Reshaping a nanobody against a PTS EIIA domain

The surface this nanobody covered was mostly a stretch of helix, offering leucines and an alanine beside charged lysines and a glutamate, together with a neighboring loop and strand. It belongs to a PTS EIIA type-2 domain-containing protein from Bacilli.

Target sequence: MNNSQLINKSLIELNVHAQTKNEALREVANIAYNAGRLESGESYLNGMLERENTSTTGFGGGVAIPHAKVDGVLEPTISVIKLKQAVEWNAMDDKPVQLLIALAVPKKQEGTVHLKLLAKLSENLMEEDFVDSLQSANTKEEILKTITSIFK

Starting nanobody: QVQLQESGGGLVQPGGSLRLSCAASGRLSSNDFMSWFRQAPGKEREFVATAFGPSGFTFYADSVQGRFTVSRDNAKNTVYLQMNSLKPEDTAVYYCAILNPDDFDDDDDYWGQGTQVTVSS

Modelled complex:
């Protein structure tokens, strides 16, 4: 897998408006679609919504990791979105979320790639310095550097 | 050496429940995580569920979402799979795996022997 293609600056937005989880997930899908990563923004949005219905993706510390593995995704993709204001996510620590690290994976992706990507994200989100770097970042370049550092 | 032992499989009627467990022993990397896979006759092994380490974060295949629950007992290095509302298409050998998130070619992954689950009336 080519980790340099997982994320680029077109997949990072720092000042996104949304008042609800559903609105925020739609913005995630729009950003990935506009970056050329999706055949269908609605397919990815619906996949993320279905995933949220079984359990929260709200990791804690103001962070969520929405994700889906669906046919409308062209290649494994990470998007990072910082919201203007925190949104309710029923997160594991019961605090609202303003940082989204979203994962899109093609349904046909074989092996354990999806799981290993989720594991890398969840492992690093346990590290205070990693979370602080993302939360304090003011540019897309800072976000990109931090995210790509965990995927070599 | 890492050793994995699955248990809890068996024969159950449609709509029934089973609880699988998988205990890991031996030396584990701090980055490894435990997952459930299954393989039906004539099909490729497919992902079922995972519980990521201390975070408690979980992930499920679409086909089992809402029916299966994965959990982990970190003190025992044991992962569990509670299977409810079982269907004939859930019939498979269920495997526990320890996966290394830094190894995308799967060379450092460990797999158990498997436990048979049969859903039939």

Residues are numbered sequentially along each chain, not by an antibody scheme, and edits always refer to the binder. Every structure and every effect on binding described here came from computation, not from experiment. Each mutant was built on the best design so far, initially the starting nanobody, and compared with it.

For S35W, F59R, N100Q and D102Q together, the model expected binding to fall sharply. Binder F59 had rested against target H67, L115 and L118, and binder D102 had formed a salt bridge with target K120. The mutant could not be placed reliably, so its contacts are unknown. Putting a charge beside leucines and removing a lysine's acidic partner were both plausible costs.

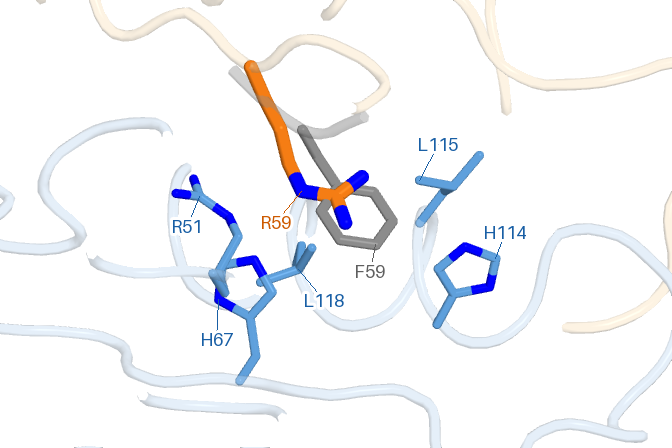
F59R near target H67, H114, L115 and L118, with the old side chain in gray, the new one in orange and target residues in blue. Dashes in these pictures mark polar contacts in a single prediction; only those that persist from model to model count as bonds in the text.

Versus the best design so far, the mutant with N31R, F52Y, F59K and D109E was predicted to bind far worse. The replaced residues had met target E123, L118, A119, L115, H67 and K116, but no dependable pose emerged to show what survived. Binder position 59 had again received a positive charge, which may have suited its leucine neighbors poorly.

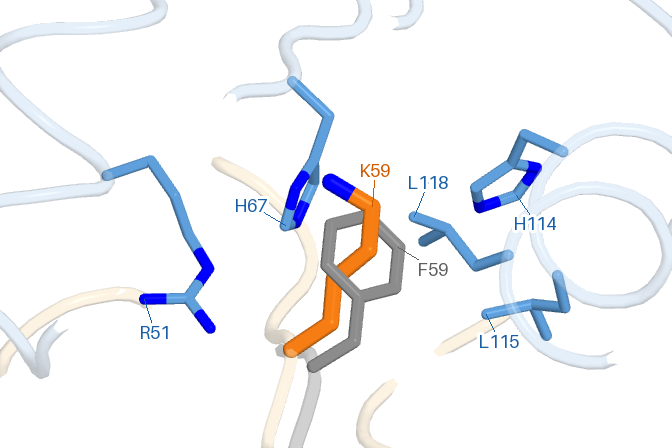
F59K with target H67, H114, L115 and L118.

With F52H and F57Y, the binder was predicted to grip the target worse. Binder F52 had lain against target L118 and A119, and binder F57 against target T57 and I65. Both edits brought polar groups to largely nonpolar contacts, a possible cost, although the mutant's position was too uncertain to check this.

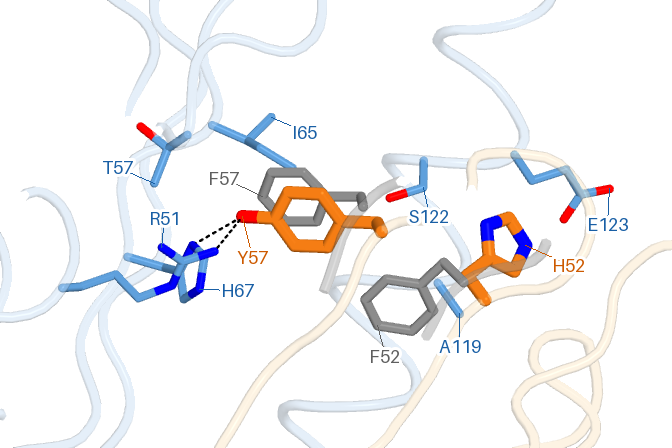
F57Y and F52H with target T57, I65, H67, A119 and S122.

When S30R, F52L, S55N and T58A were made, the binder was expected to bind better, and this mutant became the best design so far. Binder L52 kept the phenylalanine's contacts with target L118 and A119. Where binder S55 had simply touched target F59, the longer asparagine hydrogen-bonded to its backbone. Binder R30 found no lasting partner and A58 only grazed target R51, so the edits at 52 and 55 were the likelier contributors.

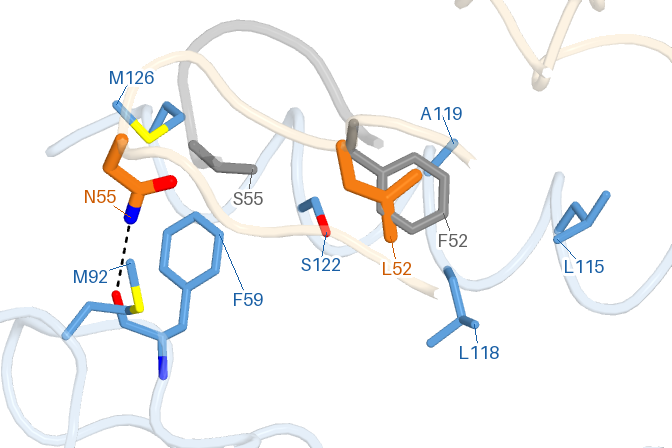
F52L and S55N with target F59, M92, L118, A119 and S122.

The model suggested that N31K with P54G left affinity about where it was, and neither edit was kept. Binder K31 lay against target E123 as the asparagine had, without forming a salt bridge. Glycine gave up most of binder P54's contact with target M126, apparently at little net cost.

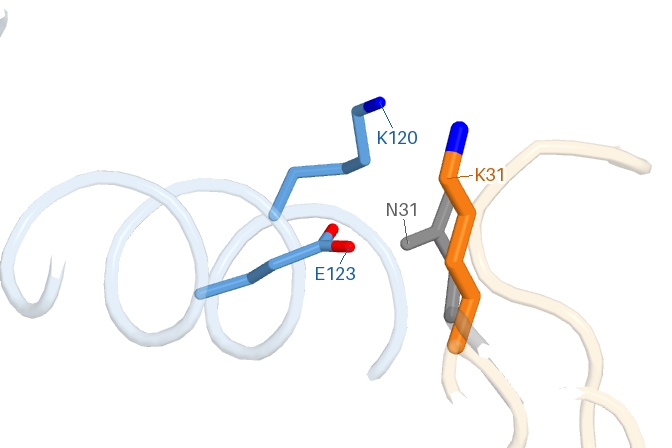
N31K with target K120 and E123.

N31S and A58S against the best design so far came out as a tie in predicted binding, and were also set aside. Binder S31 turned a simple contact with target E123 into a hydrogen bond, while S58 stayed marginal to target R51. An exposed hydrogen bond competes with water, which may explain the lack of gain.

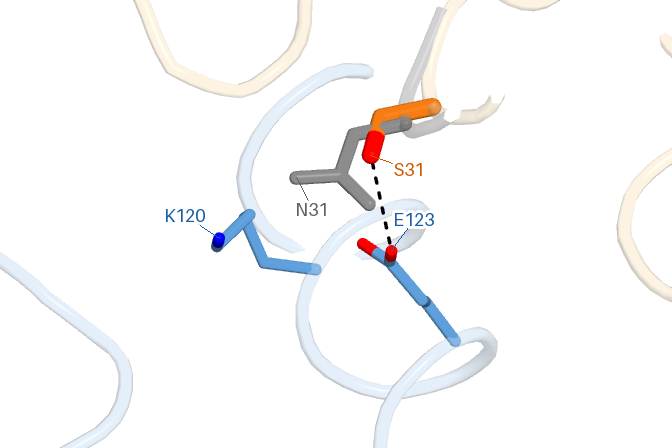
N31S with target K120 and E123.

For F33Y, P54M, N55V and G56A, the model expected a large drop in binding. Binder F33 had covered target L115, K116 and A119, whereas the tyrosine leaned toward target E123, hydrogen-bonding to it and to the A119 backbone. Binder V55 lost the bond to the target F59 backbone, and positions 54 and 56 kept their partners. That lost bond may have mattered, as may the loop flexibility surrendered with the glycine.

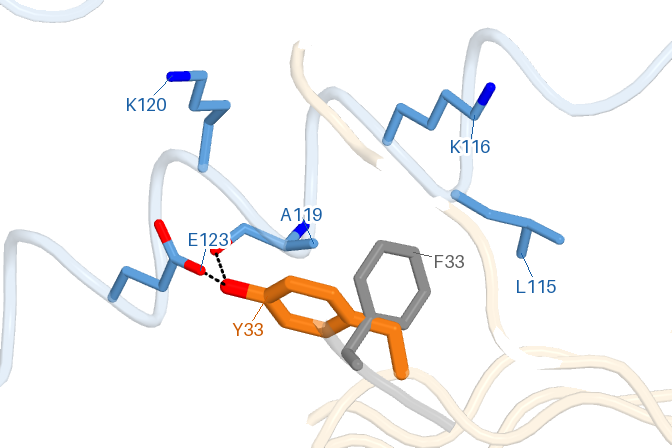
F33Y with target L115, K116, A119 and E123.

Compared with the best design so far, F59Y with P101L was predicted to bind far better, and both edits were carried forward. Binder Y59 kept a ring against target L118 but exchanged H67 and L115 for H114, to which it hydrogen-bonded. Binder L101 added target A119 to the proline's K116 and K120 contacts. Nearby, binder N31 bonded to target K120, T50 settled on target L115, and F33 shifted toward target E123. The new bond and fuller helix coverage could both have helped, but neither edit was tried alone.

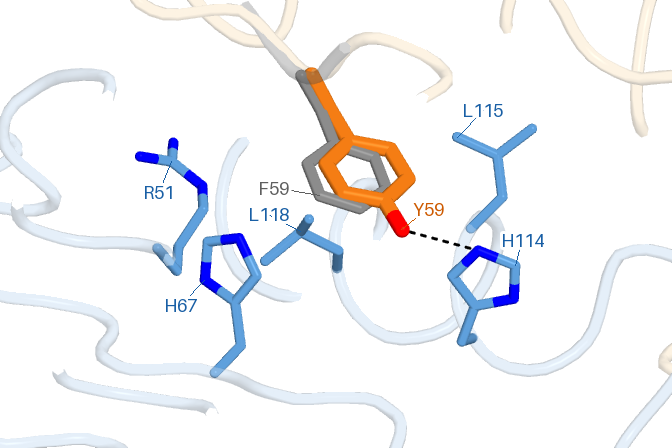
F59Y with target H67, H114, L115 and L118.

With F33Y, L52I, L101P and F104M, the modelled grip on the target was much weaker. Binder Y33 again bonded to target E123, but I52 lost target L118, P101 lost target A119, and M104 lost target F151. The binder's N31 and T50 contacts also disappeared. One added hydrogen bond seemingly could not repay such scattered losses.

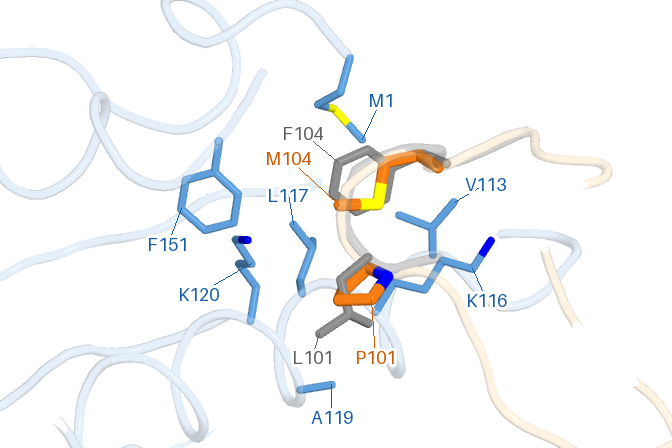
F104M and L101P with target M1, V113, K116, L117, A119 and F151.

Once L52F, P54K, L101A and F104L were made, the binder was expected to bind far worse. Binder F104 had filled a site lined by target M1, V113, K116, L117 and F151, of which leucine reached only K116. Binder A101 lost target K116, and K54 scarcely met target M126. Binder F52 did gain target L115, but the smaller side chains in CDR3 probably gave away more.

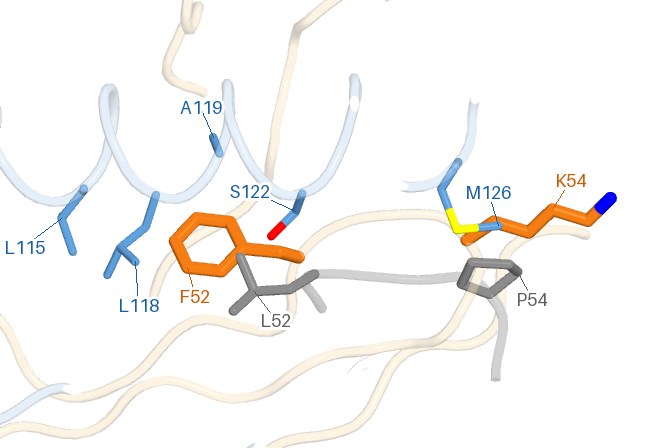
L52F and P54K with target L115, L118, A119, S122 and M126.

The model suggested that R30P, S35D, T50I and L99V left affinity lower than before. Binder position 30 still made no stable contact, but target L115 was uncovered: binder V99 no longer reached it, I50 only brushed it, and D35 and F37 lost touch. Binder N100 also lost its backbone bond to target K116. Poorer burial of the leucine was a reasonable explanation.

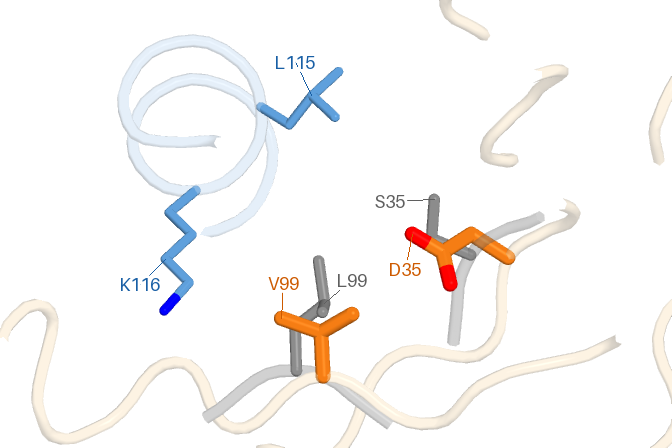
L99V and S35D with target L115 and K116.

Setting N31K and Y59F against the best design so far gave the latter a large predicted advantage. Without the hydroxyl, binder F59 left target H114 and returned to H67, while binder L52 slipped off target L118. Binder K31 lost the hydrogen bond to target K120. N31K had appeared in an earlier tie, but that bond had not yet formed then, so either edit could have been costly here.

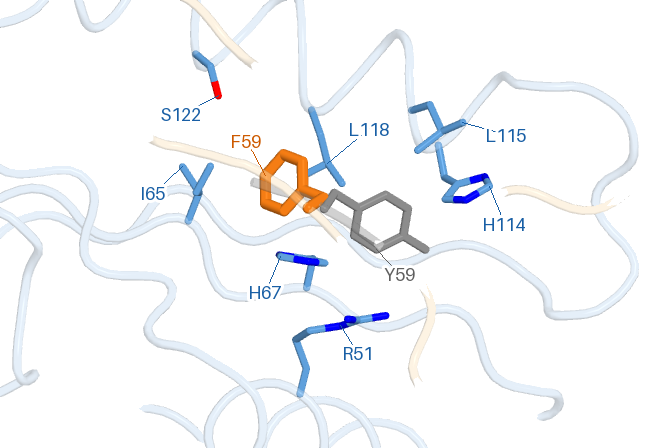
Y59F with target H67, H114, L115 and L118.

For S35V with T50Y, the model expected binding to fall steeply. Binder V35 made no lasting contact, and Y50 met target L115 as the threonine had. The changes spread to neighbors: binder L52 lost target L118, and Y59 lost its bond to target H114. The bulky ring may have crowded them out of place.

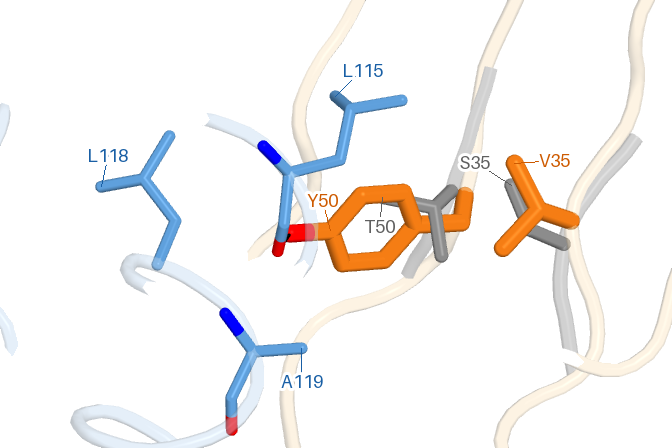
T50Y and S35V with target L115, L118 and A119.

Relative to the best design so far, P54G, L99Y, F104N and D106F were predicted to bind far worse. Binder N104 abandoned the phenylalanine's site and only grazed target K152. Binder F106 could supply neither the aspartate's salt bridge to target K116 nor its hydrogen bond to T112. Binder Y99 lost target L115, and G54 again withdrew from target M126. CDR3 appeared to have lost both nonpolar and charged anchors.

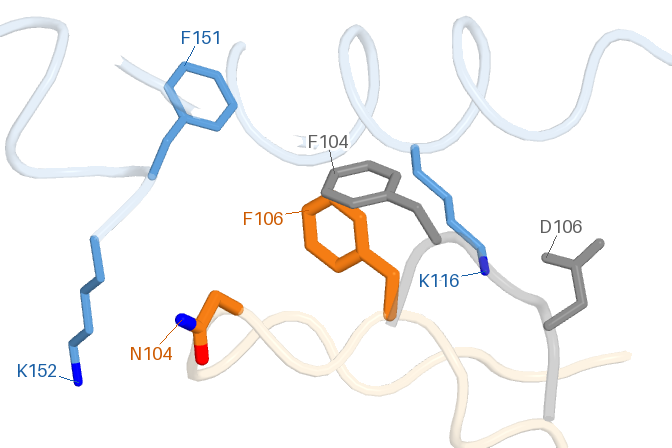
F104N and D106F with target K116, F151 and K152, the old binder laid onto the new pose.

With F57M, L101S, F104L and D106G, the binder was expected to hold the target less well. Flexible, nonpolar M57 preserved the binder's contacts with target T57, F59, I65 and M92, and S101 traded target K116 for a hydrogen bond to E123. Binder L104, however, reached only target M1 and K116, and G106 gave up the salt bridge and hydrogen bond. These CDR3 losses were the more likely cause.

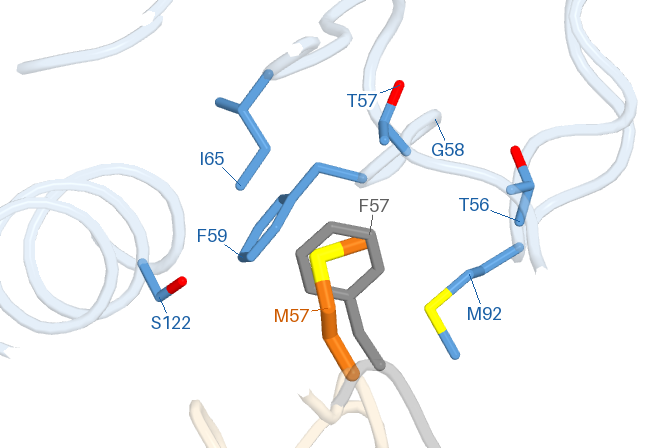
F57M with target T57, F59, I65 and M92.

When Y59F and D102S were made, predicted binding was worse. This time binder F59 stayed against target H114 and L118, though without the hydrogen bond, and binder S102 lost the salt bridge to target K120. Both mutants that removed the hydroxyl thus fell behind, which pointed to its value, although each carried another edit.

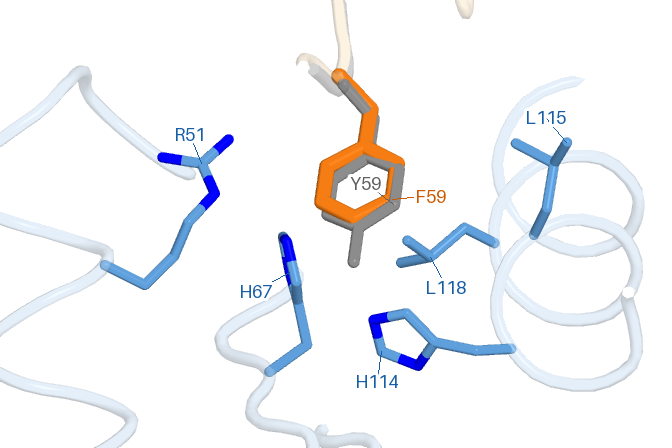
Y59F with target H67, H114, L115 and L118.

The model suggested that T50F, L52F, N100L and D103T left affinity far lower than before. Binder positions 100 and 103 kept their bonds to target K116, which used the backbone. Binder F50 still touched target L115, but F52 retained only target S122, losing L118 and A119. The binder's polar links to target H114 and K120 also broke. As with T50Y, a ring at position 50 may have disturbed the fit around it.

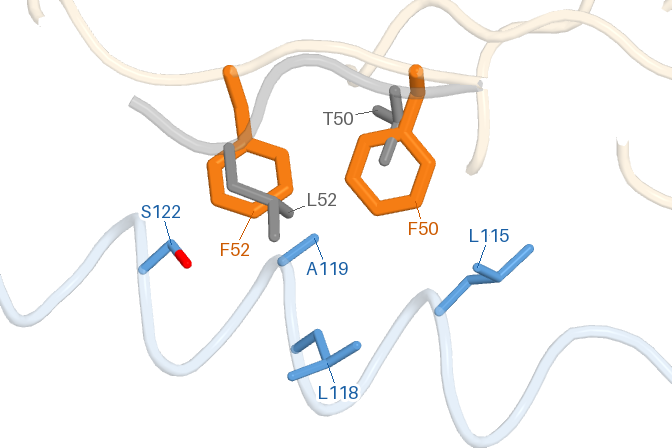
L52F and T50F with target L115, L118, A119 and S122.

The best design overall carried S30R, F52L, S55N, T58A, F59Y and P101L. It was predicted to bind far better than the starting nanobody, with a confidently modelled interface.

Final nanobody: QVQLQESGGGLVQPGGSLRLSCAASGRLSRNDFMSWFRQAPGKEREFVATALGPNGFAYYADSVQGRFTVSRDNAKNTVYLQMNSLKPEDTAVYYCAILNLDDFDDDDDYWGQGTQVTVSS

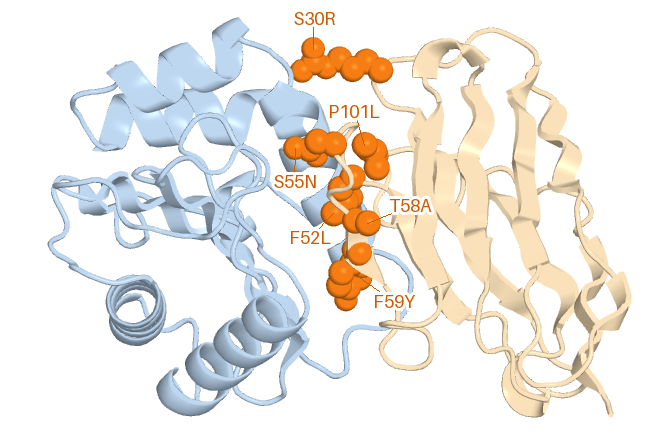
The whole final complex, with the target in pale blue, the binder in pale orange and side chains that differ from the start as orange spheres.

The predictions favor a binder that covers the target helix with well-fitted nonpolar side chains. On the binder, that means F37, F47, a compact T50 and L99 around target L115, leucines at 52 and 101 flanking target A119, and F104 filling the site between target M1, V113, L117 and F151. Binder position 57 appears to want a nonpolar side chain for target I65 and M92. The favored polar partners are binder Y59 for target H114, D106 and D109 for target K116, and D102 and N31 for target K120. The case for binder N55 is weaker, since its hydrogen bond was not among the final contacts.

The predictions argue against a positive charge at binder position 59, rings at 50, smaller or polar residues at 104, and removing the acids that meet the target lysines. New hydrogen bonds to target E123 never accompanied a predicted gain. Because every mutant combined edits, these preferences are inferences from groups of changes rather than the effects of single residues.